Target, a polyketide cyclase from Actinomycetes: MSADRELYAEGVVAAPTERVWALLTDFSRMPEWSPELVRMIPLKRGGLRVGQWYLGINRRRAAIWPTRNVVALLEPGRLVAWDTTSSGARWIWELAPVAEGTRVVHRRPVPRRLTRMSRLFAPVALGGSAEHADELEAGMVQTLDRLREAVEA

Starting design, a minibinder of 79 residues: SKKEEDARTREALFENIIKLFLTILALFDQGKSRKEILDAAAPIIEEIRQLAPKLGYHPEVTINFGKTMVSILVEVKPN

A model of the two together, with the target as the first chain:
Amino acid sequence: MSADRELYAEGVVAAPTERVWALLTDFSRMPEWSPELVRMIPLKRGGLRVGQWYLGINRRRAAIWPTRNVVALLEPGRLVAWDTTSSGARWIWELAPVAEGTRVVHRRPVPRRLTRMSRLFAPVALGGSAEHADELEAGMVQTLDRLREAVEA
Amino acid sequence: SKKEEDARTREALFENIIKLFLTILALFDQGKSRKEILDAAAPIIEEIRQLAPKLGYHPEVTINFGKTMVSILVEVKPN
């Protein structure tokens, strides 16, 4: 059940942190790595910043739905996190330089509380099964693996 | 060619799905009525319904209105 446990993936990418950060934060390319994401479309001018939000177009099986994803934390080269407002989930990416390249941690903490207030809302509010949580976590591992492959190519 | 036509159809279908989401969400955020939102969505939904079958899909669009939120779902199932 996705709402009742932390989802987590980590790995080491054999590349400098600045290169990993550049690809990670090019959200127009996020669908190349993330299995359920079709598009991430910025809705404000000025690029990546706290308070920027992205319309996510998501697909799972035969369903397509929008999400609103608001950048909540940003430390360039180290951390970016966004909140998906319909679910209350926070999606976190953390980078740290290590001897072998860059350690990347991607996690979704247990949502503190699902918000009822959203002008963007997905039917995925979602995912109250262990199968869905396992699918999301497997998708996070796949995303990290695909990002690593793109960076190291 | 058929491949080129299908590619254009896929692009048009996707653009209409994006347009649907942006239109509904923007009007809802502006406080427009359910009727106003559905009237604006109707021609976009019709375009989706014409495009998806060309690719072999049956589209189904669901819009649920709540007091503080709207949820939108597009399903594209094989025929």

The site lies mostly on β-strands of the target and is largely hydrophobic. The starting design meets it with two elements. On helix 1 of the binder, F14 rests against target V38 and R39, I17 against target I64, I18 against target I41, L22 against target L55, and L25 against target P66. Among them, binder F21 lies across target I57, I64, W65 and P66.

Strand 2 of the binder runs alongside the target's backbone, with main-chain hydrogen bonds from V74 to target I64 and from V76 to target A62. On the same strand, S71 contacts target F121, I72 contacts target P66, and L73 contacts target A63 and P123.

All structures and outcomes here are computational: a prediction, not an assay, decides each verdict. Every mutation is made in the binder, and each mutant is built on and compared with the current lead, which at first is the starting design.

## Mutant 1: V74→F

The V74→F mutant is expected to show much weaker binding than the current lead. V74 sits in strand 2, where its backbone hydrogen-bonds to target I64, and with phenylalanine there the binder cannot be placed on the target with confidence. Although the bond belongs to the main chain, the side chain can still matter. A compact, β-branched valine suits an extended strand, whereas a large ring may keep the two backbones from approaching. V74 is retained.

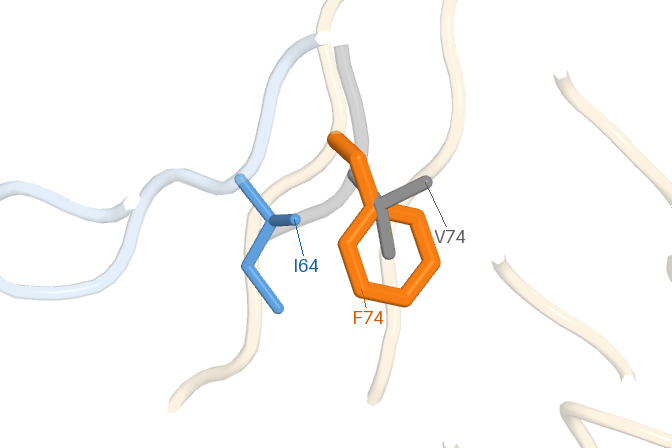
V74→F is laid onto the earlier design's pose, with the old side chain in gray, the new one in orange and target I64 in blue. Each close-up shows one of several predicted models, with close polar atoms joined by dashes; the text goes by what most predictions agree on, which may be fewer bonds.

## Mutant 2: F21→Y

The F21→Y mutant is predicted to be a far worse binder than the current lead. F21 projects from helix 1 onto target I57, I64, W65 and P66, and the mutant yields no reliable model of the complex. Tyrosine adds only a hydroxyl, but burying a polar group without a hydrogen-bonding partner is costly. This nonpolar patch plausibly offers it neither a partner nor room, and the mutation is dropped.

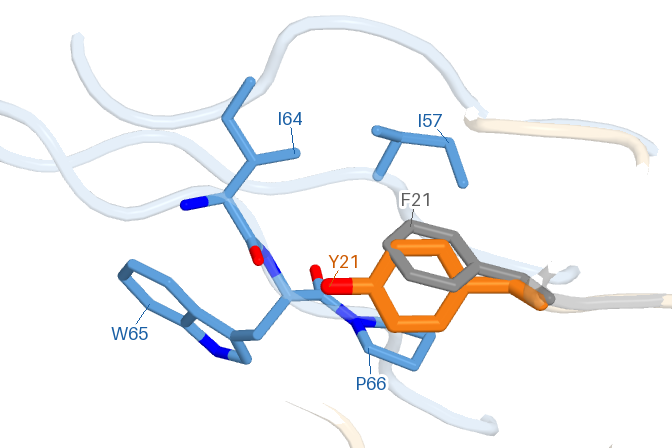
F21→Y is laid onto the earlier design's pose beside target I57, I64, W65 and P66.

## Mutant 3: V76→S

For the V76→S mutant, predicted affinity falls relative to the current lead. The backbone of V76, in strand 2, hydrogen-bonds to target A62. S76 makes no lasting contact with the target, and the binder adopts a different pose. Serine has the same backbone groups but is more polar and less inclined to form a strand, so it may hold this segment less well in the pairing geometry. The lead is unchanged.

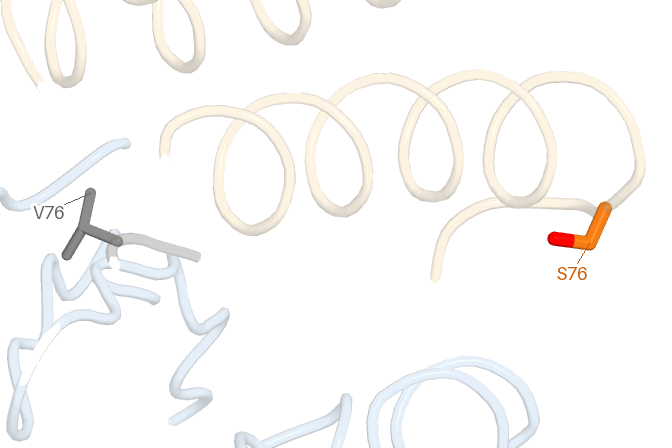
V76→S is shown with the old binder laid onto the new pose, and no target residue is near enough to be drawn.

## Mutant 4: S71→H

With S71→H in place, the binder is predicted to outbind the current lead. This strand 2 position touches target F121 both before and after, so the contacts alone do not explain the gain. One possibility is that the flat imidazole offers the phenyl ring more surface than a small serine can. S71→H is carried forward.

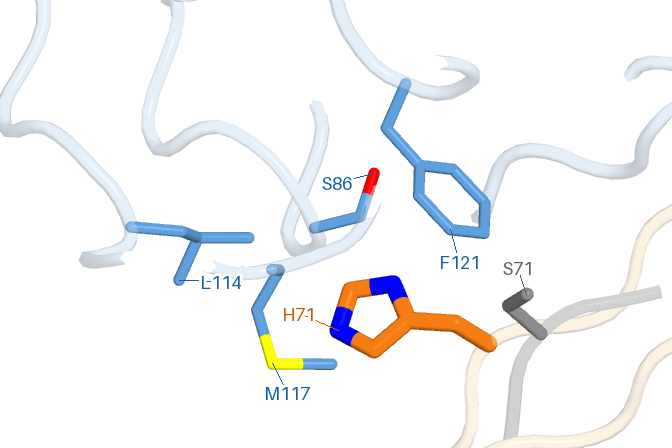
S71→H is shown with target S86, L114, M117 and F121.

## Mutant 5: E15→R

The computed effect of E15→R on binding is neutral. E15, on helix 1, only grazes target R39, and R15 has no persistent partner on the target. Reversing a charge near an arginine might seem costly, but the result suggests that this marginal contact contributes little. The lead keeps E15.

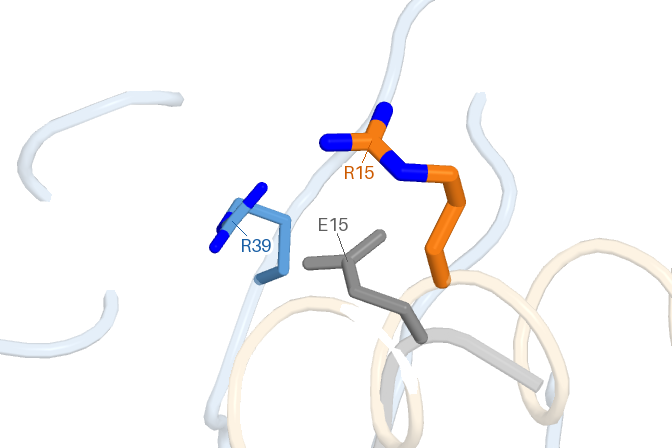
E15→R is shown near target R39.

## Mutant 6: L73→Y

The L73→Y mutant is expected to bind much more weakly than the current lead. In the lead, L73 of strand 2 rests on target A63 and L120, whereas Y73 merely brushes target I64 and W65. The pose shifts, separating binder F14 from target V38 and binder H71 from target F121. The longer, polar-tipped ring seems not to fit where leucine does, and the disturbance reaches both binding elements. The mutation is set aside.

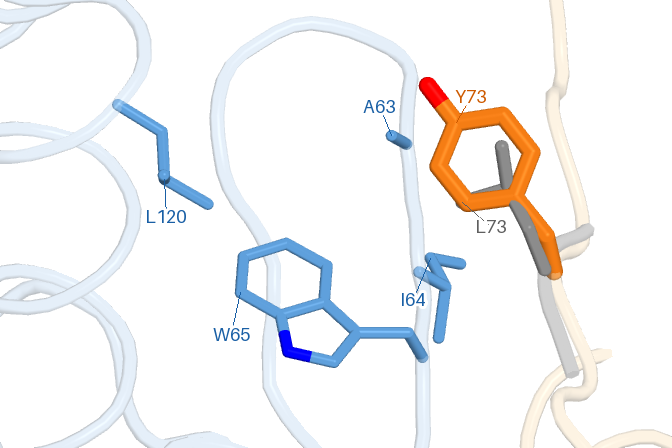
L73→Y is shown with target A63, I64, W65 and L120.

## Mutant 7: F21→Y

Made this time on the lead that carries H71, F21→Y is predicted to give a far worse binder. F21 still covers target I57, I64, W65 and P66 in the lead, and the tyrosine mutant again has no trustworthy placement. The gain at position 71 does not rescue it, which is consistent with a local cost of putting a hydroxyl on this hydrophobic surface. F21 stays.

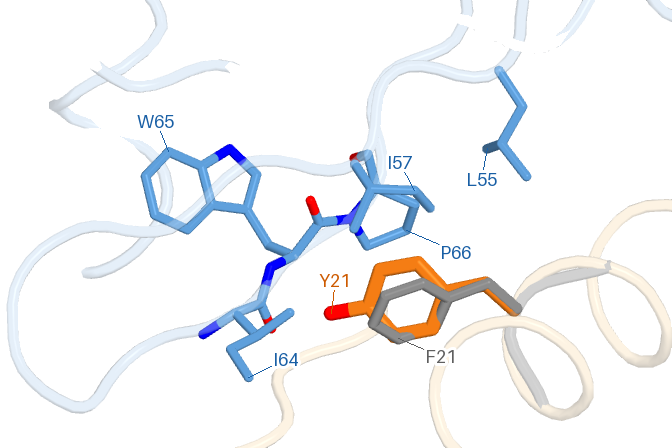
F21→Y is laid onto the earlier design's pose beside target L55, I57, I64, W65 and P66.

## Mutant 8: V76→M

For the V76→M mutant, modelled affinity falls steeply relative to the current lead. The backbone hydrogen bond to target A62 disappears, M76 finds no stable contact, and the binder sits differently on the target. Methionine is nonpolar, so hydrophobicity alone appears insufficient here. Both it and serine lack valine's β-branch, which may be what keeps strand 2 in shape for pairing. The lead retains V76.

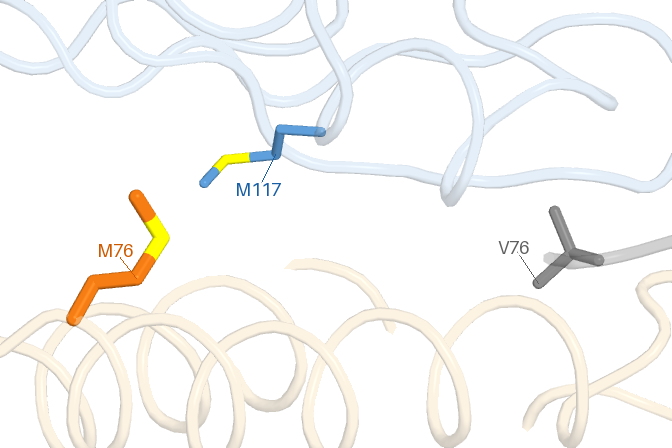
V76→M is shown near target M117, with the old binder laid onto the new pose.

## Mutant 9: L25→F

With L25→F in place, the binder is predicted to outperform the current lead. From helix 1, L25 reaches only target P66, while F25 also lies against target W53 and L55. Elsewhere, binder N64 gains a contact with target M117. The broader aromatic side chain probably covers hydrophobic surface that leucine leaves open. L25→F joins S71→H in the lead.

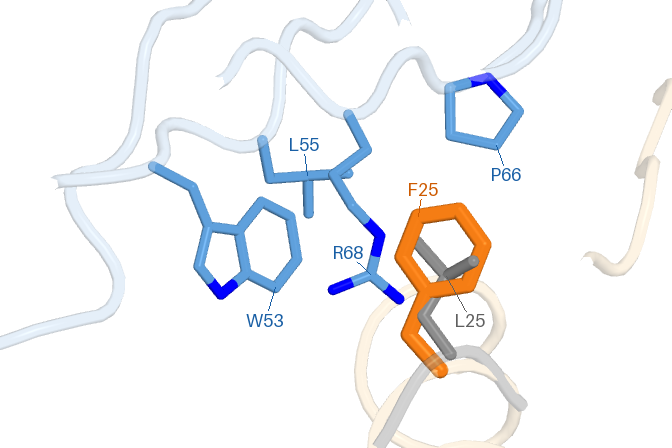
L25→F is shown with target W53, L55, P66 and R68.

## Mutant 10: L73→W

The predicted effect of L73→W on binding is unfavorable. L73 contacts target A63 and F121 in the current lead. Tryptophan settles against target W65 instead, and binder H71 loses a contact with target S86. Together with the tyrosine result, this suggests that a medium-sized aliphatic side chain suits this strand 2 position better than a large ring, even one that finds an aromatic neighbor. L73 is kept.

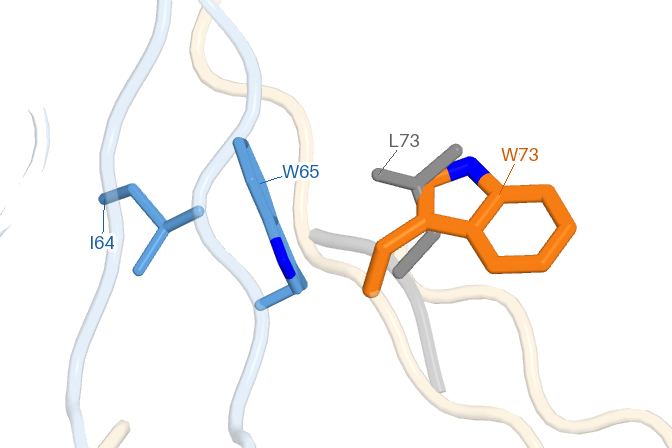
L73→W is shown with target I64 and W65, the old binder being laid onto the new pose.

## Mutant 11: F21→V

The F21→V mutant is expected to show weaker binding than the current lead. Valine keeps target P66 and picks up target L55, but gives up target I57, I64 and W65. Binder F14 and V76 now lean on target I64, while binder F25 loses target L55. These adjustments apparently cannot replace the ring at the center of the patch, and valine's modest helix propensity may add to the cost. The lead stands.

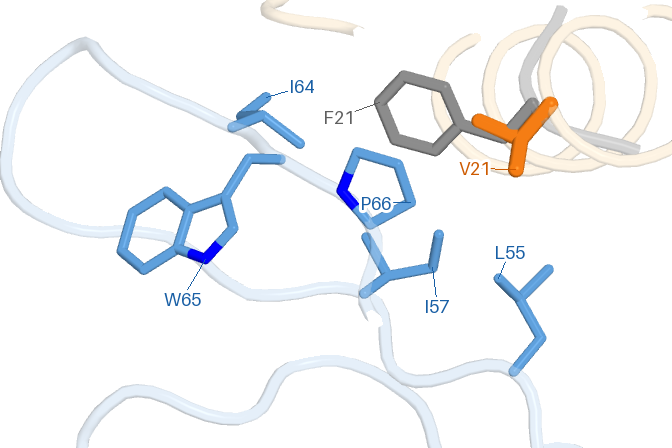
F21→V is shown with target L55, I57, I64, W65 and P66.

## Mutant 12: F14→L

The F14→L mutant is predicted to be a better binder than the current lead. F14, on helix 1, touches target V38, R39 and I57. Leucine keeps target V38 and R39, and binder V76 gains a packing contact with target A62. The local contacts do not account for the improvement, although the smaller side chain may let strand 2 seat more closely. F14→L is carried forward with L25→F and S71→H.

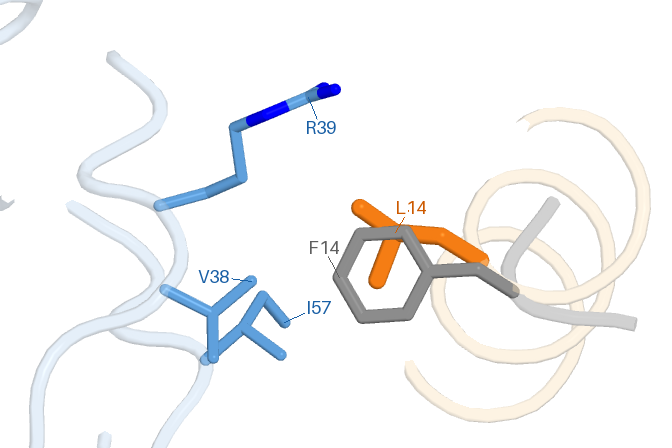
F14→L is shown with target V38, R39 and I57.

## Mutant 13: F21→P

For the F21→P mutant, computed affinity drops below that of the current lead. Like valine, proline touches target L55 and P66 but not target I57, I64 or W65. New contacts from binder L22 to target L43 and from binder F25 to target W53 do not make up the difference. Loss of the ring is the likely shared cause, and proline, which lacks an amide hydrogen, may also strain helix 1. The mutation is not kept.

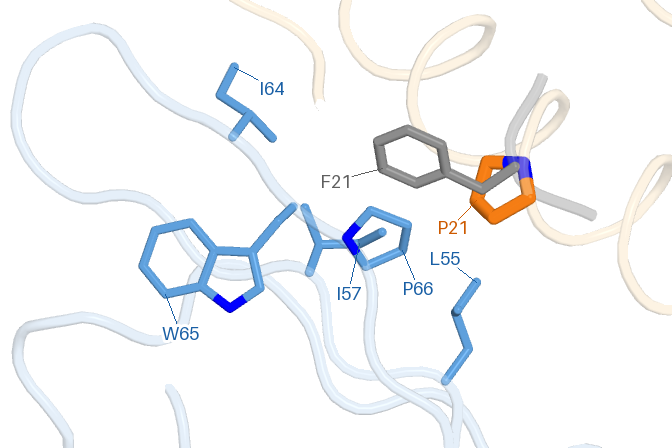
F21→P is shown with target L55, I57, I64, W65 and P66.

## Mutant 14: Y57→S

With Y57→S in place, the binder is predicted to roughly match the current lead. Binder Y57, in strand 1, makes only glancing contact with target R59, and serine has no consistent contact. Binder E75 comes to rest on target A63, while binder V76 loses its packing against target A62. The tyrosine ring appears to add little to the interface, but removing it brings no advantage, so the lead is unchanged.

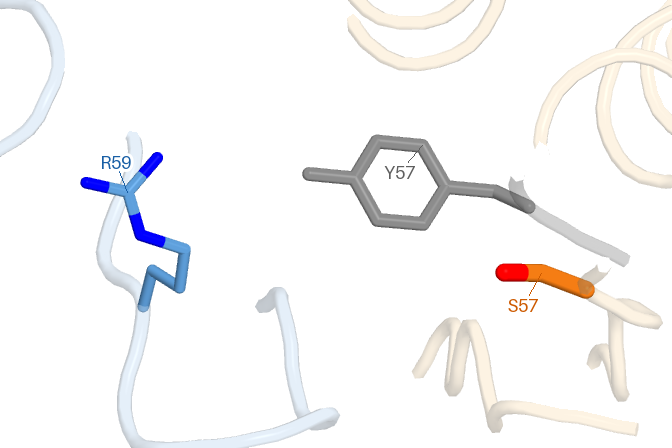
Y57→S is shown near target R59.

## Mutant 15: M69→L

The modelled effect of M69→L on binding is neutral. Position 69 lies in a binder loop, and methionine and leucine both rest against target S86. The two are nonpolar and similar in volume, which probably makes them interchangeable for this contact. M69 remains in the lead.

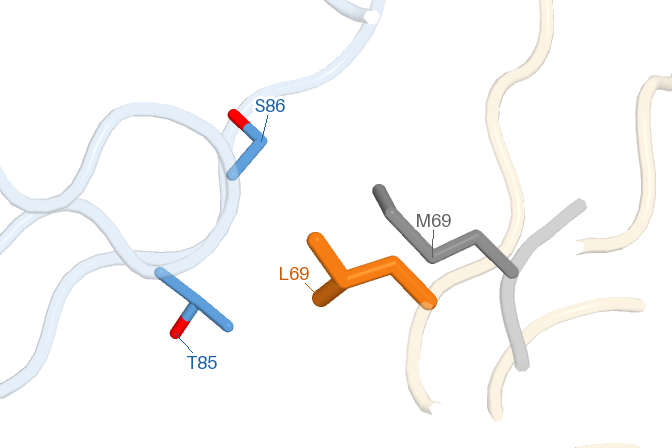
M69→L is shown with target T85 and S86.

## Mutant 16: F25→W

The F25→W mutant is expected to bind more weakly than the current lead. In the lead, F25 of helix 1 lies against target L55, P66 and R68. Tryptophan keeps these and adds target T67, but binder V76 loses its packing against target A62. That loss also accompanies the neutral Y57→S, so it is unlikely to be the whole explanation. The series of leucine, phenylalanine and tryptophan suggests an optimum in size, which the indole exceeds. F25 is retained.

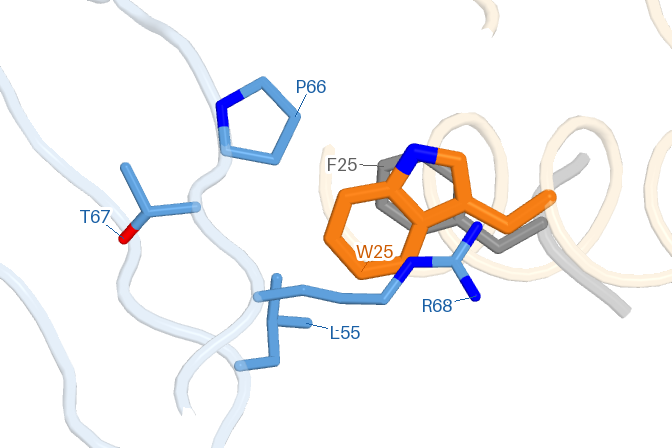
F25→W is shown with target L55, P66, T67 and R68.

## What the predictions favor

The best design carries F14→L, L25→F and S71→H. Its interface is modelled with confidence, and it is predicted to bind far better than the start.

Final design: SKKEEDARTREALLENIIKLFLTIFALFDQGKSRKEILDAAAPIIEEIRQLAPKLGYHPEVTINFGKTMVHILVEVKPN

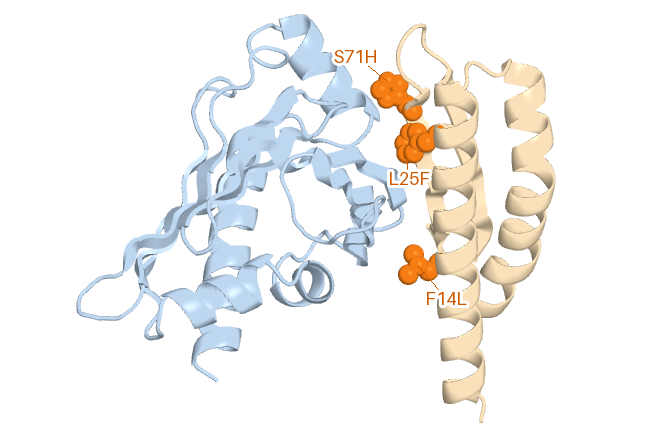
The final complex is shown with the target in pale blue, the binder in pale orange and the side chains that differ from the start as orange spheres.

The predictions favor a binder that lays a hydrophobic helix face across the target's strands, with each side chain sized to its position. Phenylalanine is preferred at binder position 21, over target I57, I64, W65 and P66, and at position 25, over target L55, P66 and R68. At position 14, beside target V38 and R39, leucine does better than phenylalanine. Binder I17, I18 and L22 complete this face, and binder D29 forms a salt bridge with target R68 in the final model, though none of these is tested by mutation.

The predictions also favor a binder strand that pairs with the target's backbone at A62 and I64. In that strand they prefer valine at 74 and 76, leucine at 73, and histidine over serine at 71, although H71 shows no steady target contact in the final model. Binder positions 15, 57 and 69 each tolerate the one substitution tried. The changes to avoid are an added hydroxyl or loss of the ring at 21, tryptophan at 25, large aromatics at 73 or 74, and unbranched replacements such as serine or methionine at 76.